# Designing a minibinder against an RcnB family protein

A lone tyrosine interrupts a run of prolines on the surface of our target, an RcnB family protein from Phenylobacterium sp. Around this loop lie other aromatic and aliphatic side chains, an aspartate and a glutamine.

Target sequence: APQHWQAGRSPTVFQSQARFHAGGYRPPQGYYARSWGYGQFLPRTWFARNYWLSDFLDFGLPYPPPGFTWVRVGPDALMIDQYSGRIVQVVRGIFW

Starting binder, 90 residues: NVVKRIIRFLFRALDMTEEERIEFFETLSKLDEGVLRRFIKYLENQLQYAKQFLEDASGDPDSEVAKAFRSYIKKLERLRRFFRRFRRRQ

Co-folded model of the target and the binder:
């Protein structure tokens, strides 16, 4: 049977099997632990360039299509539309 | 590391002309006999990833996200067709 997309579930949101310590991280203003899901939008300051994971290959994250980027939000890595902040993939618990 | 280098080569190759690809991959294959095999394997993995994403996110086929992933898949498929021709020439 064909797979069915469901917001906040399925392969677009999954738990990481690995954890990485990436020092120097400061959460954005107003941050507190919450679950992000497919199709939601990050606030503009939460995907400022300093949150972009230019080293995403070191964490085993797939190369994003053009126009998308990986950003860190707390313990998670999110693939987003780099202009709108729309979330297209969430890897939970990849950082500590 | 060799794996990261191969991935970077993939994304450079997406924008090359066919003539540029022939020269690039002939040079690369002379330097590392297994490089084409590893490149093709990574390319297939990326296609599987992107196609699975589209199937899972099949709510709105006209969304900007769906359009971007279809465009990406088309580029990857074009590169895969190039590699199938390139391997046959060997």
């Amino acid at each position: 049977a064909p797979q069915h997309w469901q917001a906040g579930r399925s392969p677009t949101v999954f738990q990481s099997q690995a954890r990485f310590h990436a020092g120097g991280y400061r959460p954005p203003q107003g941050y507190y632990a919450r679950s992000w899901g497919y199709g939601q939008f990050l606030p503009r300051t939460w995907f400022a360039r300093n949150y972009w994971l230019s080293d995403f290959l070191d964490f085993g994250l797939p190369y994003p299509p053009p126009g998308f980027t990986w950003v860190r939000v707390g313990p998670d890595a999110l693939m987003i539309d780099q202009y709108s902040g729309r979330i297209v993939q969430v890897v939970r618990g990849i950082f500590w | 590391n060799v794996v990261k280098r191969i991935i970077r080569f993939l994304f450079r190759a997406l924008d090359m002309t066919e003539e540029e690809r022939i020269e690039f991959f002939e040079t690369l294959s002379k330097l590392d006999e297994g490089v084409l095999r590893r490149f093709i394997k990574y390319l297939e993995n990326q296609l599987q990833y992107a196609k699975q994403f589209l199937e899972d996110a099949s709510g709105d086929p006209d969304s900007e996200v769906a359009k971007a992933f279809r465009s990406y898949i088309k580029k990857l498929e074009r590169l895969r067709r190039f590699f199938r021709r390139f391997r046959r020439r060997q």

Every structure and outcome here is inferred by computer prediction, not measured.

The binder meets the target through helices 1, 3 and 4. Each mutant is made from, and compared with, the working design, meaning the best so far. Substitutions are always in the binder.

## Mutant 1

Q: Binder Lys4 forms a salt bridge with target Asp58, Ala57 touches target Tyr38, and Phe69 rests on target Pro65 and Phe68. What does Lys4Arg + Ala57Asp + Phe69Tyr do?

A: It ranks far lower, with no reliable binding pose. Arginine keeps the charge, so polar groups entering the two nonpolar contacts are the likelier trouble.

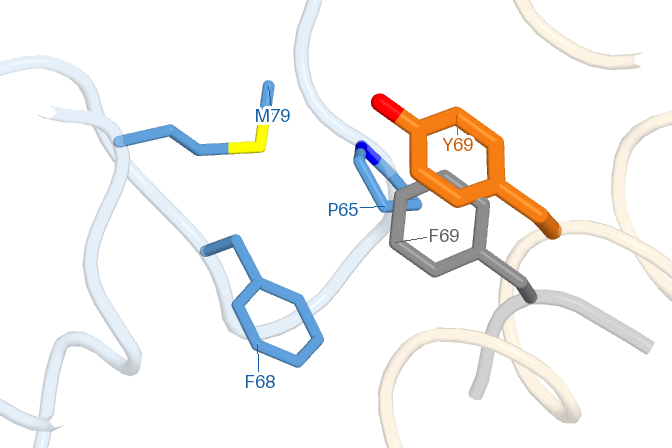
Phe69Tyr near target Pro65, Phe68 and Met79, with the old side chain gray, the new one orange and target residues blue. Each close-up shows one of several predicted models, with close polar atoms joined by dashes; a bond that most other predictions lack is treated as absent in the text.

## Mutant 2

Q: Val2 has no stable target contact, and Asp56 in helix 3 grazes target Ser10 and Pro11. How does Val2Leu + Asp56Glu fare?

A: The modelled interface deteriorates. The longer Glu56 reaches target Pro11 and Leu2 stays out of contact, which leaves the loss unexplained.

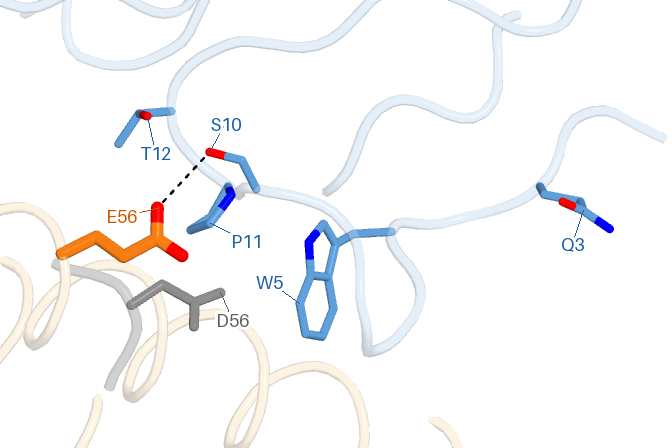
Asp56Glu beside target Trp5, Ser10, Pro11 and Thr12.

## Mutant 3

Q: Tyr49 in helix 3 lies against target Pro62 and hydrogen-bonds to target Gln89, while Ser58 sits in a loop without steady contact. What follows from Tyr49Phe + Ser58Met?

A: The pair is predicted to be very harmful, leaving the placement uncertain. Phenylalanine lacks the hydroxyl, so the missing hydrogen bond is a plausible cause, though Met58 may contribute.

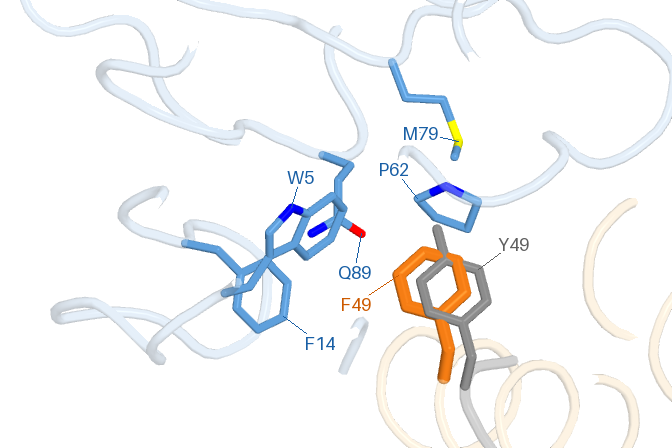
Tyr49Phe among target Trp5, Pro62, Met79 and Gln89.

## Mutant 4

Q: Lys4 pairs with target Asp58, Phe53 covers target Tyr38 and Val88, and Ala68 meets target Phe68. Where does Lys4Tyr + Phe53Ile + Ala68Pro rank?

A: Lower. The binder shifts, Tyr4 trades the salt bridge for a hydrogen bond to the backbone of target Ser54, and Ile53 only skims the surface. Pro68 keeps its contact but may distort helix 4.

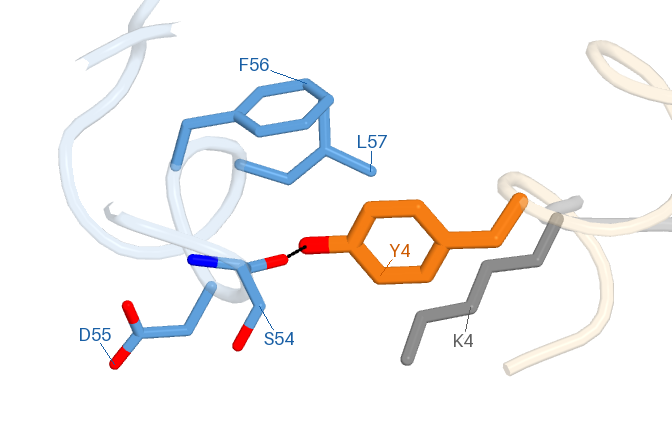
Lys4Tyr near target Ser54 and Leu57, with the old binder laid onto the new pose.

## Mutant 5

Q: Ile7 in helix 1 touches target Leu57, and Tyr72 in helix 4 lies on target Pro65 and Pro66. What comes of Ile7Gln + Tyr72Met?

A: The modelled interface improves, and this becomes the working design. Gln7 still meets target Leu57, and Met72 keeps target Pro65. In a shifted pose, binder Ala68 gains target Pro65 and Phe69 gains target Met79, so the flexible methionine may let helix 4 seat better.

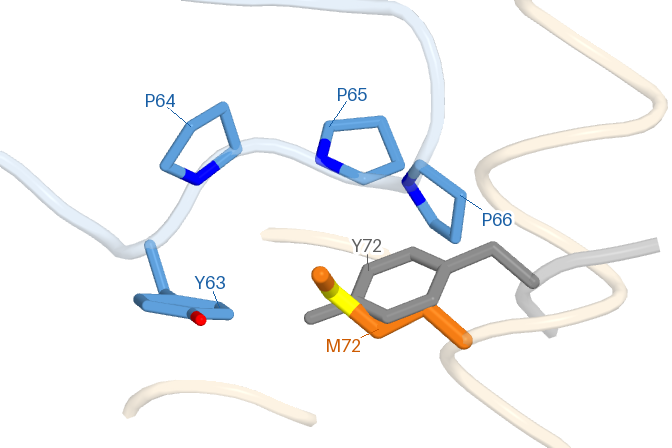
Tyr72Met beside the target loop from Tyr63 to Pro66.

## Mutant 6

Q: Binder Ala68 touches target Pro65 and Phe68, and its neighbor Phe69 touches target Pro65 and Met79. What is the effect of Ala68Trp + Phe69Thr?

A: The ranking falls steeply, and no dependable pose emerges. Tryptophan may crowd a space that fits a methyl group, while threonine could leave the ring's place unfilled.

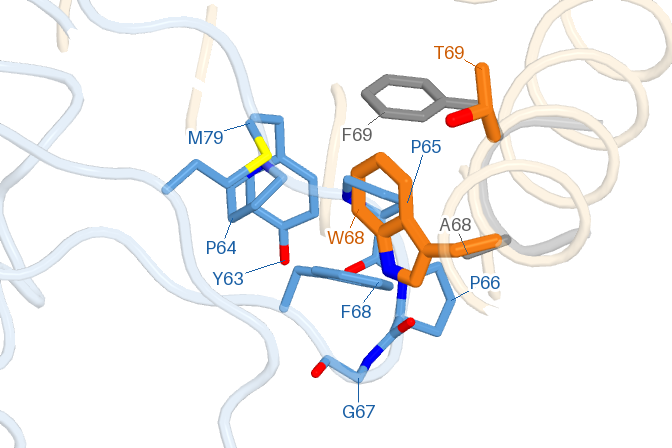
Ala68Trp + Phe69Thr near target Pro65, Phe68 and Met79, with the mutant laid onto the earlier pose.

## Mutant 7

Q: Phe69 and Met72 both rest on target Pro65. How about Phe69Met + Met72Tyr?

A: This ranks far lower, without a trustworthy pose. The starting design docked with Tyr72, so suspicion falls on losing the flat, rigid ring at 69.

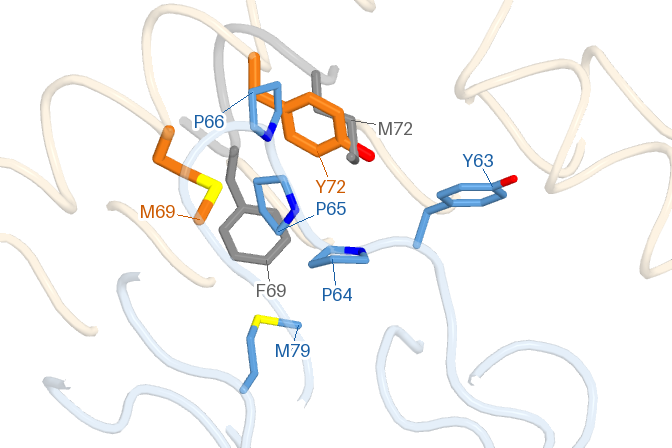
Phe69Met + Met72Tyr near target Pro65, Pro66 and Met79.

## Mutant 8

Q: Arg8 in helix 1 brushes target Leu57. Tyr49 now contacts target Trp5, Pro62 and Met79 while bonding to Gln89. What does Arg8Gln + Tyr49Met bring?

A: A large predicted loss, with no settled docking. Methionine offers neither a ring nor a good hydrogen-bond donor, which probably matters more than the marginal contact at 8.

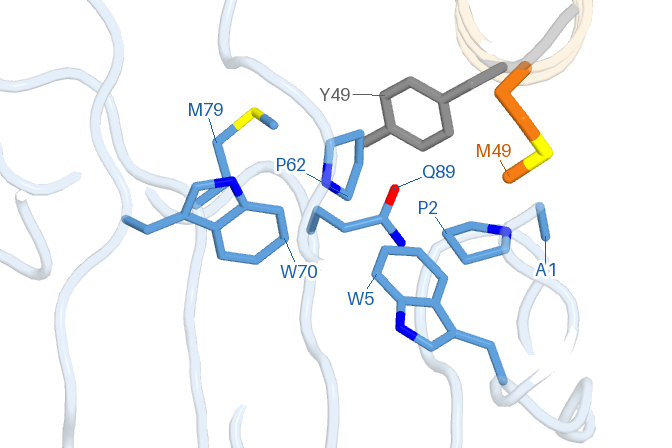
Tyr49Met among target Trp5, Pro62, Met79 and Gln89, with the mutant laid onto the earlier pose.

## Mutant 9

Q: Ala57 now only grazes target Thr12 and Tyr38, and Val65 in helix 4 sits against target Phe68 and Val88. How does Ala57Ser + Val65Ala compare?

A: It ranks lower. Ser57 remains marginal, and Ala65 no longer reaches target Val88. Thinner hydrophobic packing seems to outweigh a new hydrogen bond from binder Asp56 to the backbone of target Ser10.

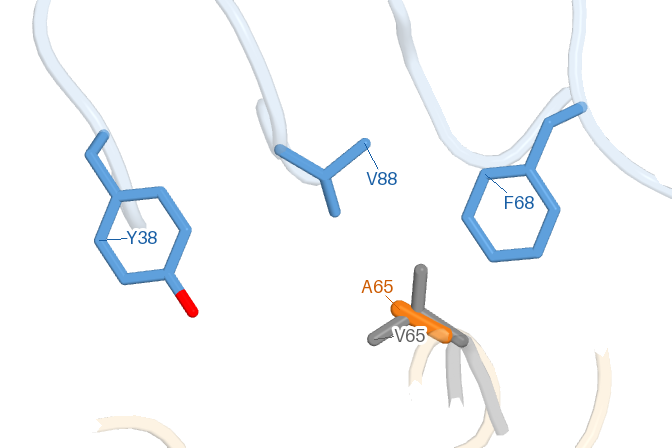
Val65Ala near target Tyr38, Phe68 and Val88.

## Mutant 10

Q: Arg8 lightly touches target Leu57, and Phe11, also in helix 1, leans on target Tyr63. What happens with Arg8Thr + Phe11Met?

A: The pair is predicted to be harmful. Thr8 has no stable contact, and Met11 still meets target Tyr63, perhaps less snugly than one ring meets another.

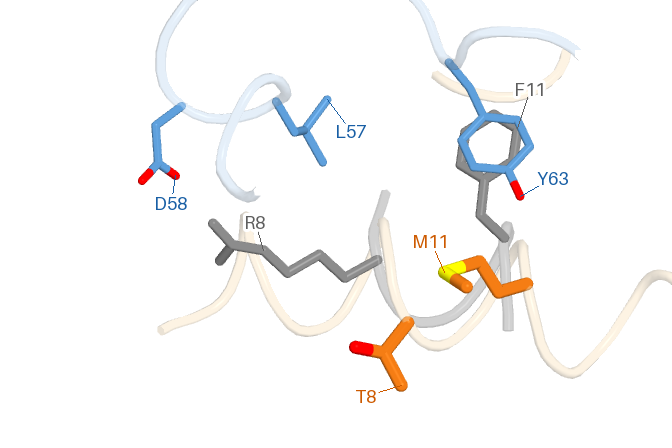
Arg8Thr + Phe11Met near target Leu57, Asp58 and Tyr63.

## Mutant 11

Q: Phe69 spans target Pro65 and Met79, with Met72 alongside on Pro65. What is the outcome of Phe69Trp + Met72Lys?

A: The modelled interface deteriorates sharply. Trp69 hydrogen-bonds to target Gln89 and Lys72 reaches target Tyr63, but the binder moves, losing the Tyr49 hydrogen bond and the Lys4 salt bridge. The larger ring may be displacing established contacts.

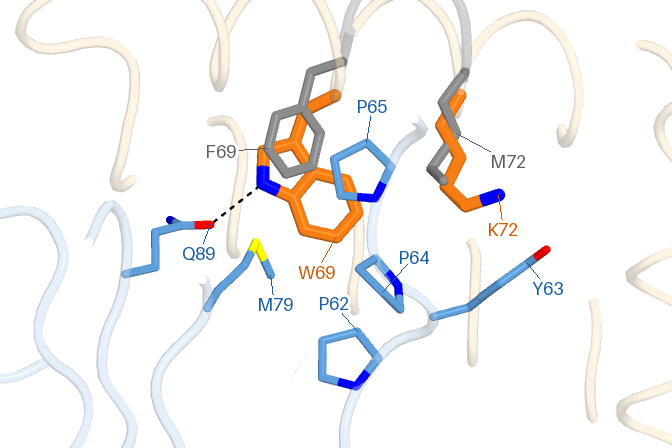
Phe69Trp + Met72Lys near target Tyr63, Pro65, Met79 and Gln89.

## Mutant 12

Q: Gln7 touches target Leu57, while Ile6 and Lys74 make no steady contact. Where does Ile6Tyr + Gln7Ile + Lys74Arg land?

A: It ranks higher and is carried forward. The restored Ile7 touches both target Leu57 and Tyr63, plausibly suiting that hydrophobic patch better than an amide. Tyr6 and Arg74 stay off the interface, but binder Arg8 and Tyr42 gain hydrogen bonds to the backbone of target Ser54 and Tyr63, respectively.

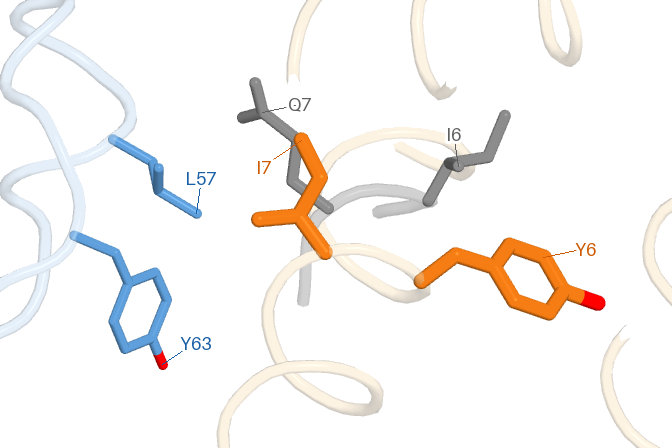
Ile6Tyr + Gln7Ile near target Leu57 and Tyr63.

## Mutant 13

Q: Tyr49 engages target Trp5, Pro62 and Gln89, Asp56 touches target Pro11, and Phe69 covers target Pro65 and Met79. What does Tyr49Gln + Asp56Ile + Phe69Val do?

A: The modelled interface deteriorates, and the pose shifts. Ile56 adds target Thr12, but Gln49 scarcely reaches target Pro62 and Val69 loses target Met79. Removing both rings probably leaves the center underpacked.

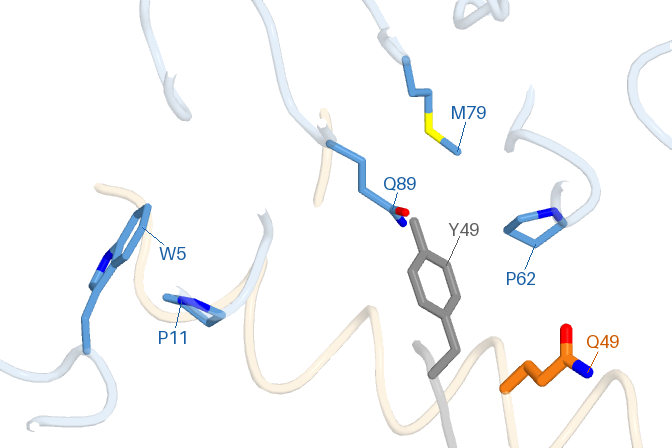
Tyr49Gln among target Trp5, Pro62, Met79 and Gln89.

## Mutant 14

Q: Tyr49, bonded to target Gln89, shares target Trp5 with Gln52. How does Tyr49Trp + Gln52Ala fare?

A: It is predicted to be harmless but no gain, so the working design stays. Ala52 leaves target Trp5, while Trp49 contacts it along with Pro62 and Met79 and retains the bond to Gln89. The indole NH apparently stands in for the hydroxyl.

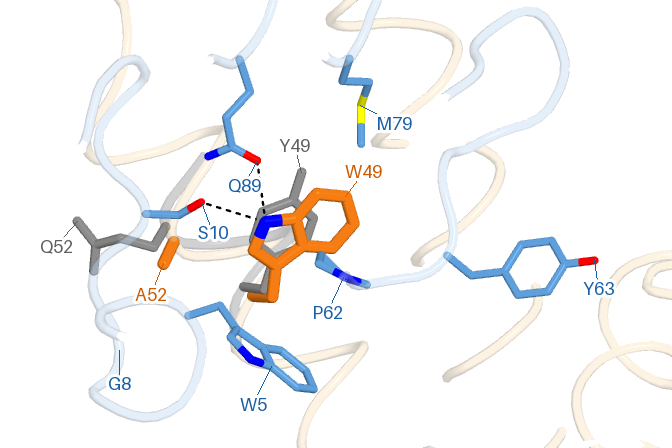
Tyr49Trp + Gln52Ala near target Trp5, Pro62, Met79 and Gln89.

## Mutant 15

Q: Gln46 in helix 3 hydrogen-bonds to the backbone of target Tyr63, Glu64 grazes target Phe68, and Ala68 touches target Pro65 and Phe68. What follows from Gln46Lys + Glu64Arg + Ala68Gly?

A: It ranks much lower. Lys46 keeps the backbone bond and Arg64 pairs with target Asp81, but Gly68 hardly touches the target, and binder Arg8 and Tyr42 lose their hydrogen bonds. Glycine may both leave a gap and loosen helix 4.

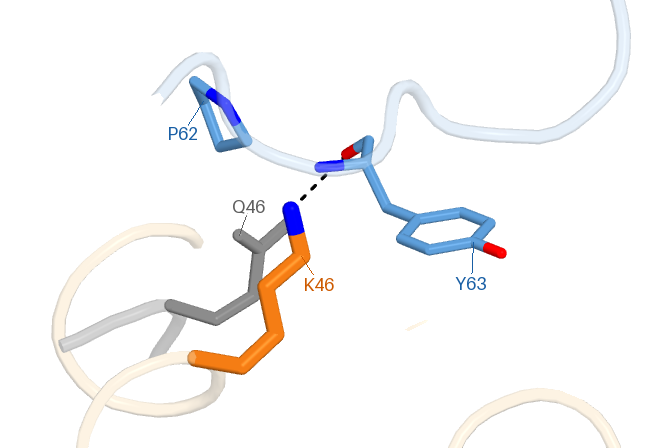
Gln46Lys beside target Pro62 and Tyr63.

## Mutant 16

Q: Gln52 lies on target Trp5, and Glu64 just reaches target Phe68. What about Gln52Leu + Glu64Arg?

A: The ranking is essentially unchanged, and neither substitution is kept. Leu52 meets target Gly8, and Arg64 again forms a salt bridge with target Asp81. This suggests that Lys46 or Gly68 drove the previous loss.

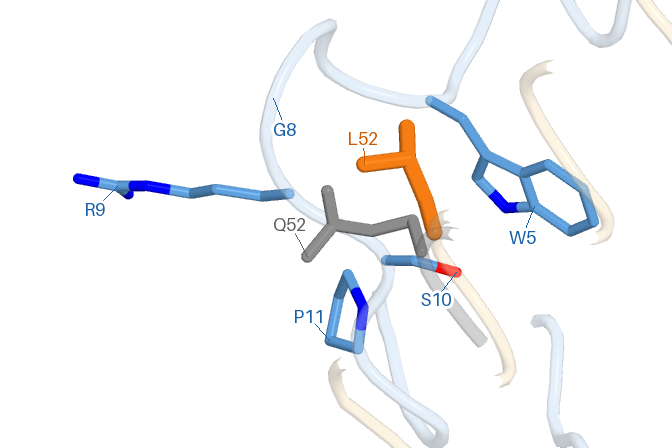
Gln52Leu near target Trp5, Gly8 and Ser10.

## Mutant 17

Q: Arg8 touches target Leu57 and bonds to the backbone of target Ser54, while Ala57 meets target Tyr38. What is the effect of Arg8Thr + Ala57Val?

A: The pair is predicted to be helpful and joins the working design. Thr8 gives up the hydrogen bond and only brushes target Leu57 and Tyr63. Val57 offers target Tyr38 more hydrophobic surface, a plausible source of the gain, though it was not tested alone.

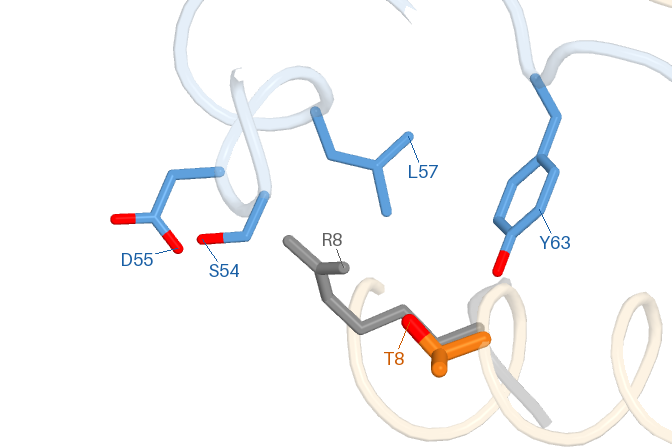
Arg8Thr near target Ser54, Leu57 and Tyr63.

## Mutant 18

Q: Val2 remains out of contact, and Val65 fits against target Phe68 and Val88. How does Val2Leu + Val65Leu compare?

A: It ranks lower. Leu65 additionally reaches target Tyr38, but binder Phe69 loses target Met79, so the extra bulk may nudge helix 4. Leu2 contacts nothing steadily, yet it also appeared in mutant 2 and cannot be cleared.

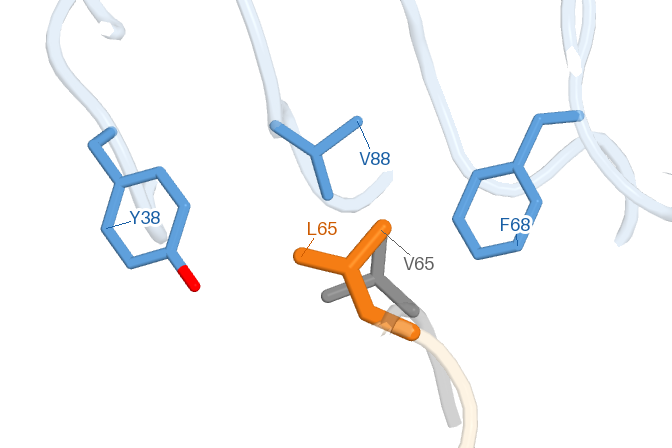
Val65Leu near target Tyr38, Phe68 and Val88.

## What this target wants

Mutant 17 is the best design, ranking far above the start with a confidently predicted interface. It carries Ile6Tyr + Arg8Thr + Ala57Val + Tyr72Met + Lys74Arg.

Final binder: NVVKRYITFLFRALDMTEEERIEFFETLSKLDEGVLRRFIKYLENQLQYAKQFLEDVSGDPDSEVAKAFRSMIRKLERLRRFFRRFRRRQ

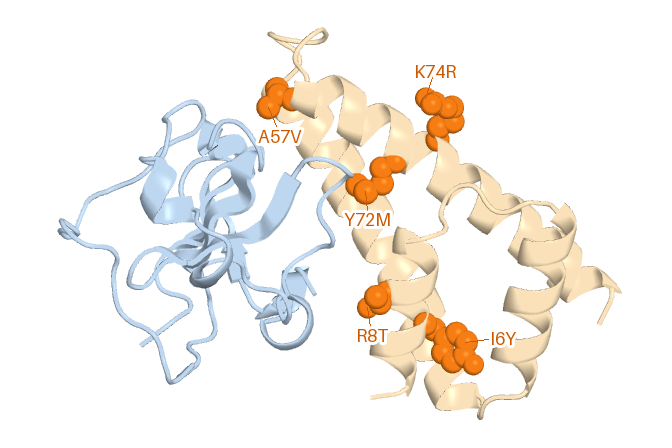
The final complex, with the target pale blue, the binder pale orange and side chains that differ from the start as orange spheres.

Because substitutions came in groups, preferences at single positions are inferences. At the center, the predictions favor a ring that can donate a hydrogen bond at binder position 49, tyrosine or tryptophan, facing target Pro62 and Gln89. They also favor phenylalanine at 69, over target Pro65 and Met79, where every replacement came in a lower-ranking mutant.

Around these, the predictions favor modest nonpolar side chains: Val57 on target Tyr38, Val65 on target Phe68 and Val88, and Ala68 and Met72 on target Pro65. Binder Phe53 adds a ring against target Val88. In helix 1, Ile7 and Phe11 cover the patch formed by target Leu57 and Tyr63, and Lys4 pairs with target Asp58. From helix 3, Tyr42 and Gln46 hydrogen-bond to the backbone of target Tyr63.

The predictions argue against removing the ring or donor at 49, resizing 65 or 69, placing glycine, proline or tryptophan at 68, and making 57 polar. An added contact is not enough by itself, especially when it comes at the expense of those already in place.